# Mutating an antibody Fv against methylmalonyl-CoA epimerase

The target is a bacterial methylmalonyl-CoA epimerase: MLKKIDHIGIAVRDLDAAVQKYSALFRKPADHLEEIAAQKVSVAMFRAGESSVELLQGTADDSPISRFVEKNGEGIHHICYAVADLNAALAAAEEAGMSPIPQENDRGAGGYRIAFLHPKTTGGVLIELVEK

The starting design is an antibody Fv: VH: EVQLQESGPSLVKPSQTLSLTCSVTGDSVTSRNWSWIRKFPGNKLEYMGYIDPDGDTFYHPSLKSRISITRDTSKNQHYLQLSSVTTEDTATYYCANLARGYWGEGTLVTVSA VL: DIVLTQSPATLSVTPGDSVSLSCRASQSITYFLHWYQQKSHESPRLLIKYVDSLSSGIPSRFSGSGSGTDFTLSINSVETEDFGMYFCQQHYDKLLTFGGGTKLEIK

Modelled complex:
Amino acid sequence: MLKKIDHIGIAVRDLDAAVQKYSALFRKPADHLEEIAAQKVSVAMFRAGESSVELLQGTADDSPISRFVEKNGEGIHHICYAVADLNAALAAAEEAGMSPIPQENDRGAGGYRIAFLHPKTTGGVLIELVEK
Amino acid sequence: EVQLQESGPSLVKPSQTLSLTCSVTGDSVTSRNWSWIRKFPGNKLEYMGYIDPDGDTFYHPSLKSRISITRDTSKNQHYLQLSSVTTEDTATYYCANLARGYWGEGTLVTVSA
Amino acid sequence: DIVLTQSPATLSVTPGDSVSLSCRASQSITYFLHWYQQKSHESPRLLIKYVDSLSSGIPSRFSGSGSGTDFTLSINSVETEDFGMYFCQQHYDKLLTFGGGTKLEIK
């Protein structure tokens, strides 16, 4: 059962420019900024109620975010939903025709268990599920 | 209720092509991945492959040169063809949708001269 | 190929006993492990998906646990209808594989 939208990831070409626009829209500075060198991305987070907007810029040409922007342009990269029971959510997703993507690491930020659903089977959206 | 039913010959001679039909009722042959699995004597299960909603297929690498999975959307059926069979292909053959846990009743195919 | 090794091959019990069946994967499959039951002259029946998610209509005496490479199916207080074959199956790779099975039989 989906509990909430945890965050929406938005791929951008220029994180500083995007942060300026989103700071104006939200009328506040980003709540968190971080460079994650291992994943070759820079991240800015804006909390909006129980959900967050996650702005992402690739820091290298081979970053997953840089490849996404090259192929698709800037835009929504993924939507992450919080679920109470990841294993049950995966079973329900498969029943609905959505395909989980195997990952070597099933842990995300904060050590929470995560999974991804393939965009070919979700109507074009990379879906992340986080167990909270 | 979704029902799957295998049909085809129960005896096939070596070197011939084994051809089986899976009839689907209660669901669409184009809405899900539809798989073929076989169970050998001795209770060993082997995944053979699937056909997806777009009509694209995946096959077990050891079978890739001999296997074909196709479908007919107007009859709501999908099909297994396995060419150049040997006695080692003797098994009970099932069609299935593994995501939802739906299996046909299975059909025993014996390959014998 | 990802190899699933089930143990024991045969487990003889009296109705009312509680049992555990083991499935070990040749590499980590995280949580992409499912369990099936197959009774004589029947098709496989899905019991559990993704380690511990019971399928609809499966009695609560069945449960699953594990992660990575080491997985367990438990049956609390075996009933006469539970005798048969049990298979684990991985969905981590596109080439799905099954374990060799554990036969649960009456002592």

All structures and binding changes here are computed predictions, with no measurement to confirm them. Numbering is sequential along each chain, and binder residues are marked VH or VL.

In the starting model, VL Y50 lies against target N87, L90, A91 and E94, and VL K49 forms a salt bridge with that glutamate. VH A99 and R100 rest on target E94 and E95, while VH D52 and D54 pair with target K120. VL Y31, F32 and Y92 cover the target loop from P100 to D106.

## Design 1

Y to L at VL position 92 is predicted to impair binding severely. The CDR-L3 tyrosine rests on target P102 and Q103, whereas the leucine variant cannot be placed reliably. A branched side chain may fit this loop less well than a flat ring. The parent sequence is unchanged.

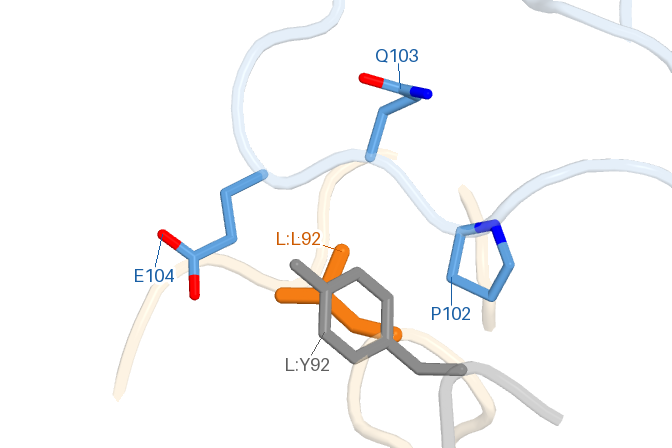
Y to L at VL position 92 beside target P102, Q103 and E104, with the old side chain gray, the new one orange and target residues blue. Only one of the repeated predictions is pictured each time, with dashes for its possible hydrogen bonds; the text goes by what most predictions agree on, which may be fewer bonds.

## Design 2

With D to Y at VH position 54 and Y to F at VL position 92, predicted binding is improved. VH position 54 trades its salt bridge with target K120 for packing against that lysine. VL F92 keeps target P102 and Q103 and adds E104, while VL Y31 exchanges contact with target L86 for R113. Either mutation could account for the gain, and both enter the parent sequence.

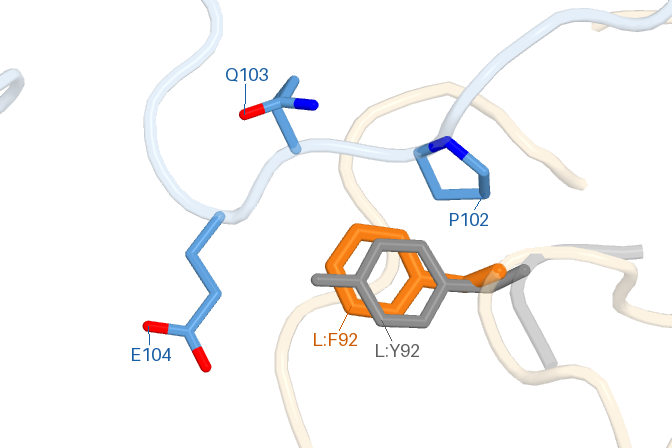
Y to F at VL position 92, with target P102, Q103 and E104.

## Design 3

Y to F at VL position 50 together with D to L at VL position 52 is predicted to be highly damaging. In the parent, these CDR-L2 side chains hydrogen-bond to target E94 and N87, respectively. Neither replacement can do so, which may explain why no reliable pose emerges. Their effects cannot be separated, and both are dropped.

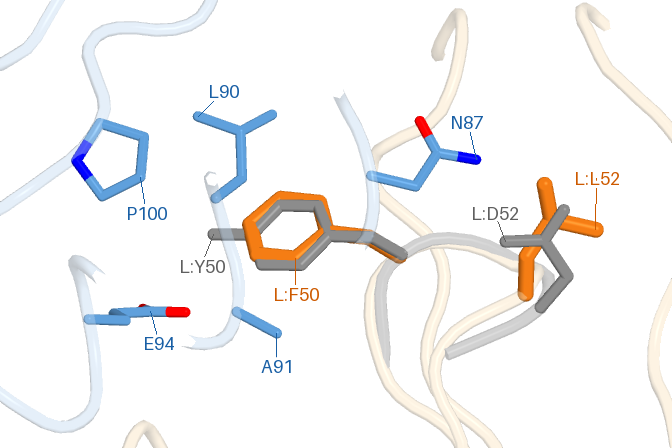
Y to F at VL position 50 and D to L at VL position 52, overlaid on the parent pose near target N87, L90, A91 and E94.

## Design 4

Y to L at VH position 54 plus F to G at VL position 92 is predicted to be deleterious. The leucine still lies against target K120, but glycine loses target Q103 and E104 and only grazes P102. VL Y31 also switches back from target R113 to L86. Lost loop coverage is a plausible cause, although the leucine may contribute. The parent sequence stands.

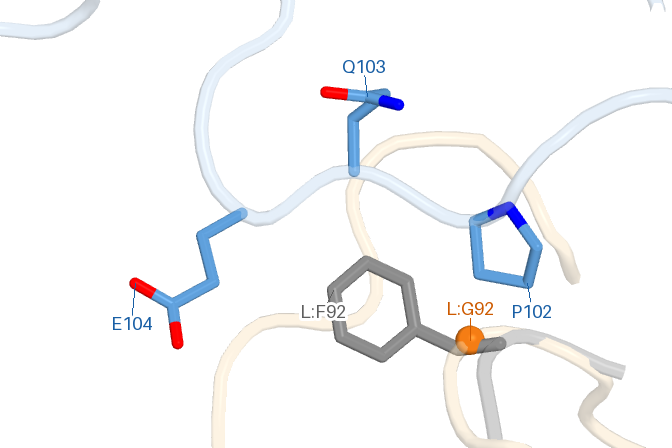
F to G at VL position 92, with target P102, Q103 and E104.

## Design 5

A to I at VH position 99 is predicted to impair binding greatly. Both side chains touch target E94 from CDR-H3, and VL Y31 gains contact with target L86, so the contacts do not explain the loss. Alanine stays.

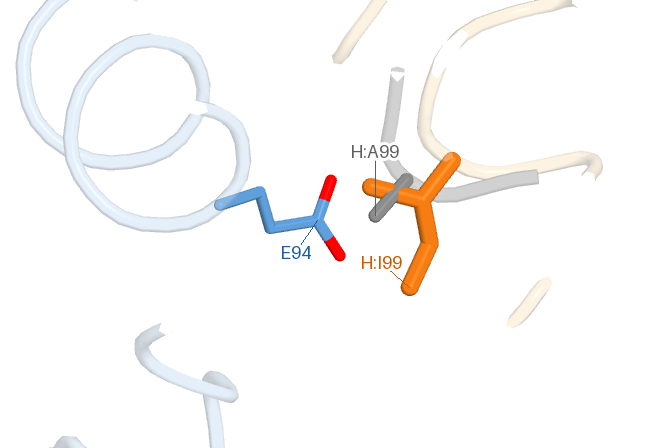
A to I at VH position 99, next to target E94.

## Design 6

After R to H at VH position 32 and S to W at VL position 53, predicted binding is sharply reduced. VH position 32 remains marginal to the interface. The tryptophan settles on target A88 and A91, which serine only brushes, while VH R100 loses its hydrogen bond to the backbone of target E95. Added bulk may disturb the fit, but neither mutation can be singled out, and neither is kept.

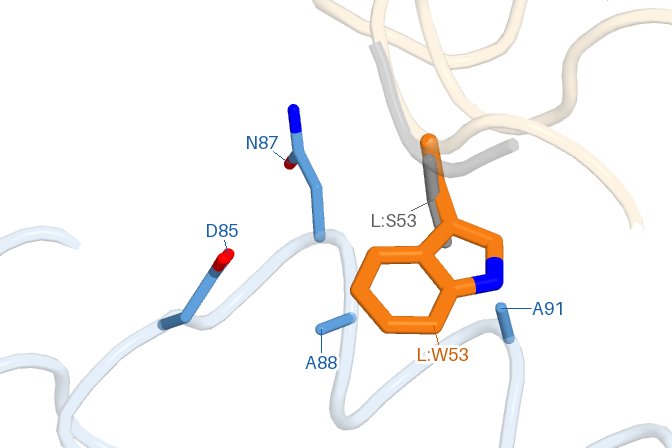
S to W at VL position 53, with target D85, N87, A88 and A91.

## Design 7

T to N at VL position 30 is predicted to be deleterious. Threonine sits against target D106, whereas asparagine hydrogen-bonds to the backbone of target Q103. The new bond apparently does not repay the lost packing, and threonine is retained.

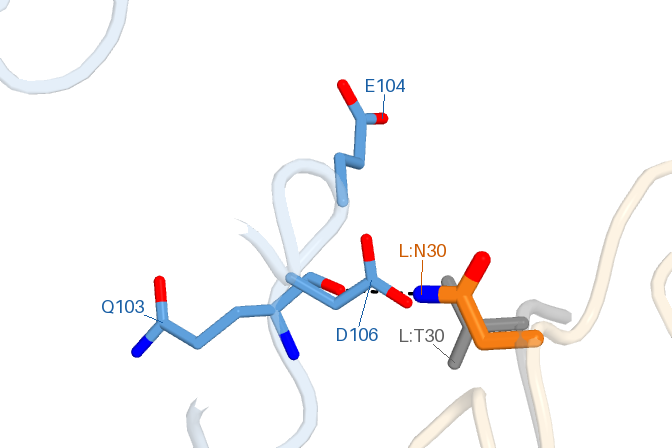
T to N at VL position 30, with target Q103, E104 and D106.

## Design 8

Y to L at VL position 31 is predicted to be strongly damaging. The CDR-L1 tyrosine contacts target L90, D106 and R113 and hydrogen-bonds to the backbone of I114. Leucine keeps only L90, probably leaving this partly polar site unsatisfied. A new hydrogen bond from VL S53 to the backbone of target A88 does not compensate, and the mutation is dropped.

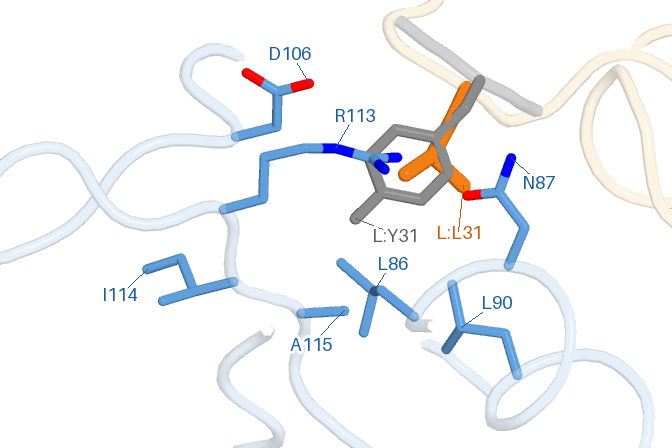
Y to L at VL position 31, with target L90, D106, R113 and I114.

## Design 9

Y to S at VL position 31 is predicted to be beneficial. Serine gives up the tyrosine's packing and backbone bond, and instead hydrogen-bonds to target N87 and R113. Taken with the leucine result, this suggests that hydrogen bonding matters more here than bulk. VL S31 joins the parent sequence.

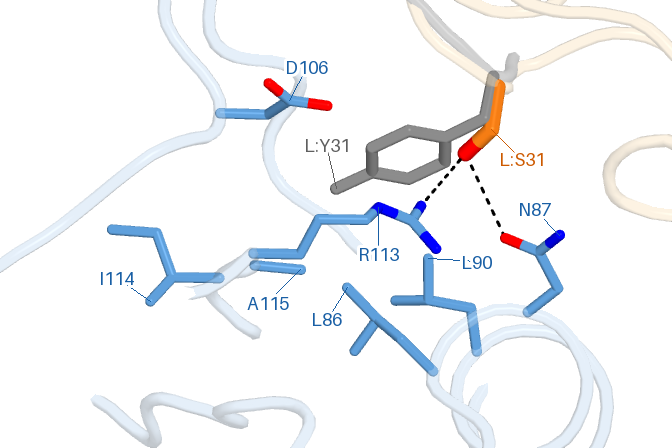
Y to S at VL position 31, with target N87, L90, D106 and R113.

## Design 10

H to S at VL position 91 is predicted to improve binding. Histidine only skims target E94 and P102, and serine only P102, so direct contacts offer little explanation. The smaller residue might let its neighbors settle better. It is carried forward.

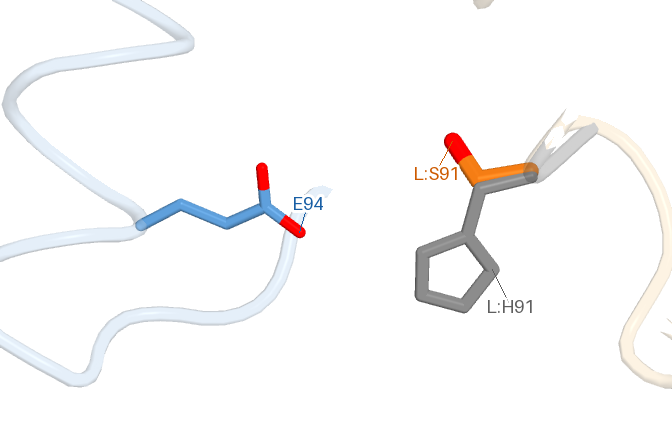
H to S at VL position 91, near target E94.

## Design 11

With S to Q at VL position 53, predicted binding is greatly reduced. Serine lightly touches target N87, A88 and A91, while glutamine finds no lasting partner and the binder shifts. VL D52 no longer sits near the like charge of target D85, but any relief is outweighed. A longer side chain may not fit here, and the parent sequence keeps serine.

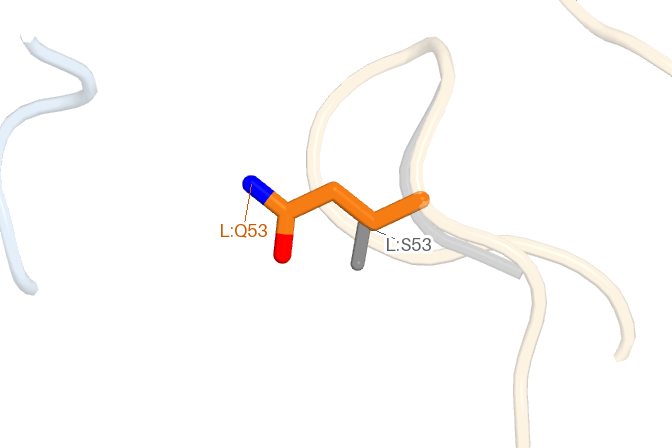
S to Q at VL position 53, with the parent binder overlaid on the new pose.

## Design 12

S to E at VL position 31 is predicted to be severely deleterious. Serine bonds to target N87 and R113, but the glutamate variant yields no dependable pose. Although glutamate could in principle pair with the arginine, its length or its charge near target D106 may interfere. Serine stays.

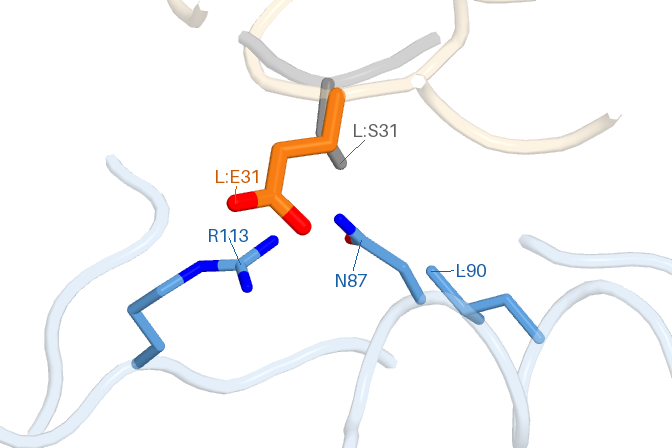
S to E at VL position 31, overlaid on the parent pose near target N87, L90 and R113.

## Design 13

Y to P at VL position 50 is predicted to impair binding drastically. Tyrosine lies along the target helix, bonding to N87 through its backbone and to E94 through its hydroxyl. The proline variant has no trustworthy placement, plausibly because it removes the aromatic ring and constrains the backbone. It is discarded.

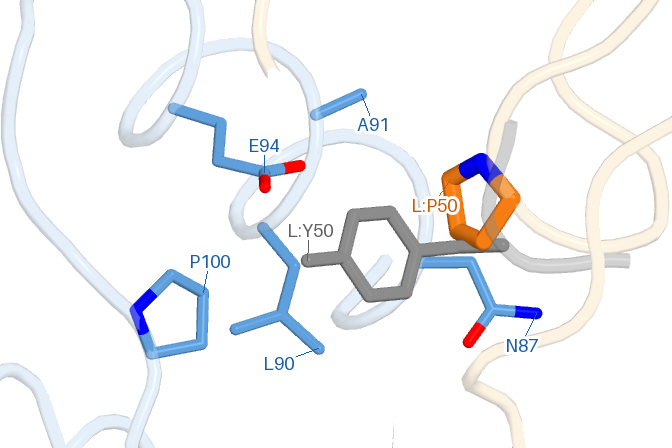
Y to P at VL position 50, overlaid on the parent pose near target N87, L90, A91 and E94.

## Design 14

S to N at VL position 91 is predicted to be neutral. Asparagine replaces a faint contact with target P102 by a hydrogen bond to target E94. That glutamate already has partners in VL K49 and Y50, so another may add little. The parent sequence is unchanged.

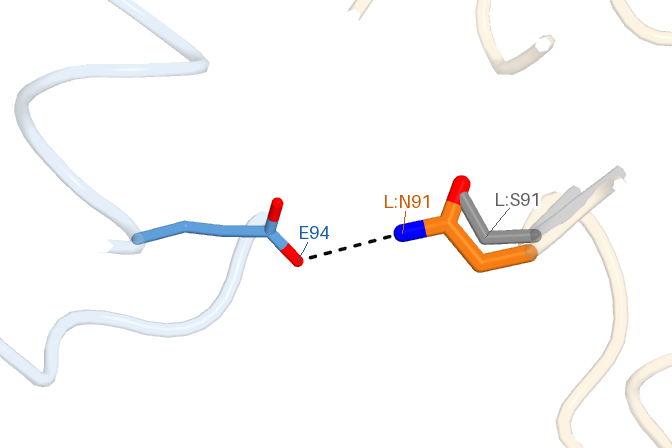
S to N at VL position 91, near target E94.

## The final design and what the target favors

The best sequence is that of design 10: VH: EVQLQESGPSLVKPSQTLSLTCSVTGDSVTSRNWSWIRKFPGNKLEYMGYIDPYGDTFYHPSLKSRISITRDTSKNQHYLQLSSVTTEDTATYYCANLARGYWGEGTLVTVSA VL: DIVLTQSPATLSVTPGDSVSLSCRASQSITSFLHWYQQKSHESPRLLIKYVDSLSSGIPSRFSGSGSGTDFTLSINSVETEDFGMYFCQQSFDKLLTFGGGTKLEIK

It carries D to Y at VH position 54 and, in VL, Y to S at position 31, H to S at position 91 and Y to F at position 92. Predicted binding is greatly improved over the start, and the interface is modelled with confidence.

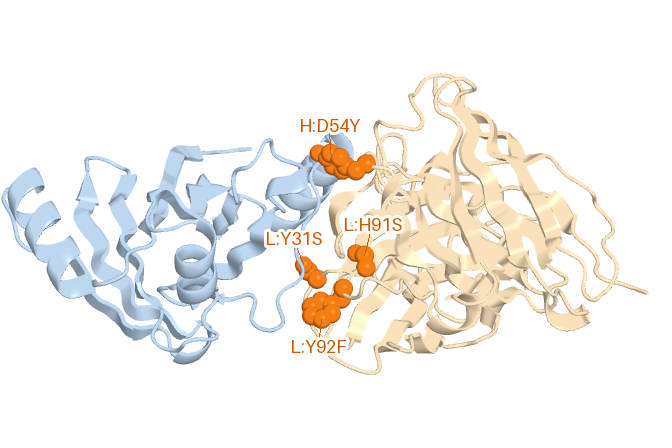
The final complex, with the target pale blue, the binder pale orange and the mutated side chains as orange spheres.

Along the target helix from N87 to E95, the predictions favor keeping tyrosine at VL position 50, supported by polar contacts from VL K49, VL D52 and VH R100. A small, uncharged hydrogen-bonding residue at VL position 31 links target N87 and R113. Aromatic rings at VL positions 32 and 92 cover the loop around target P102, and VL T30 rests on target D106. Target K120 is held by VH D52 and D56 through salt bridges, and by VH Y54 through packing and a bond to its backbone.

The predictions also favor small residues at VH position 99 and VL position 53, and serine or asparagine over histidine at VL position 91. They argue against leucine or glutamate at VL position 31, removing the ring at VL position 92, and stripping the polar groups from VL positions 50 and 52 together.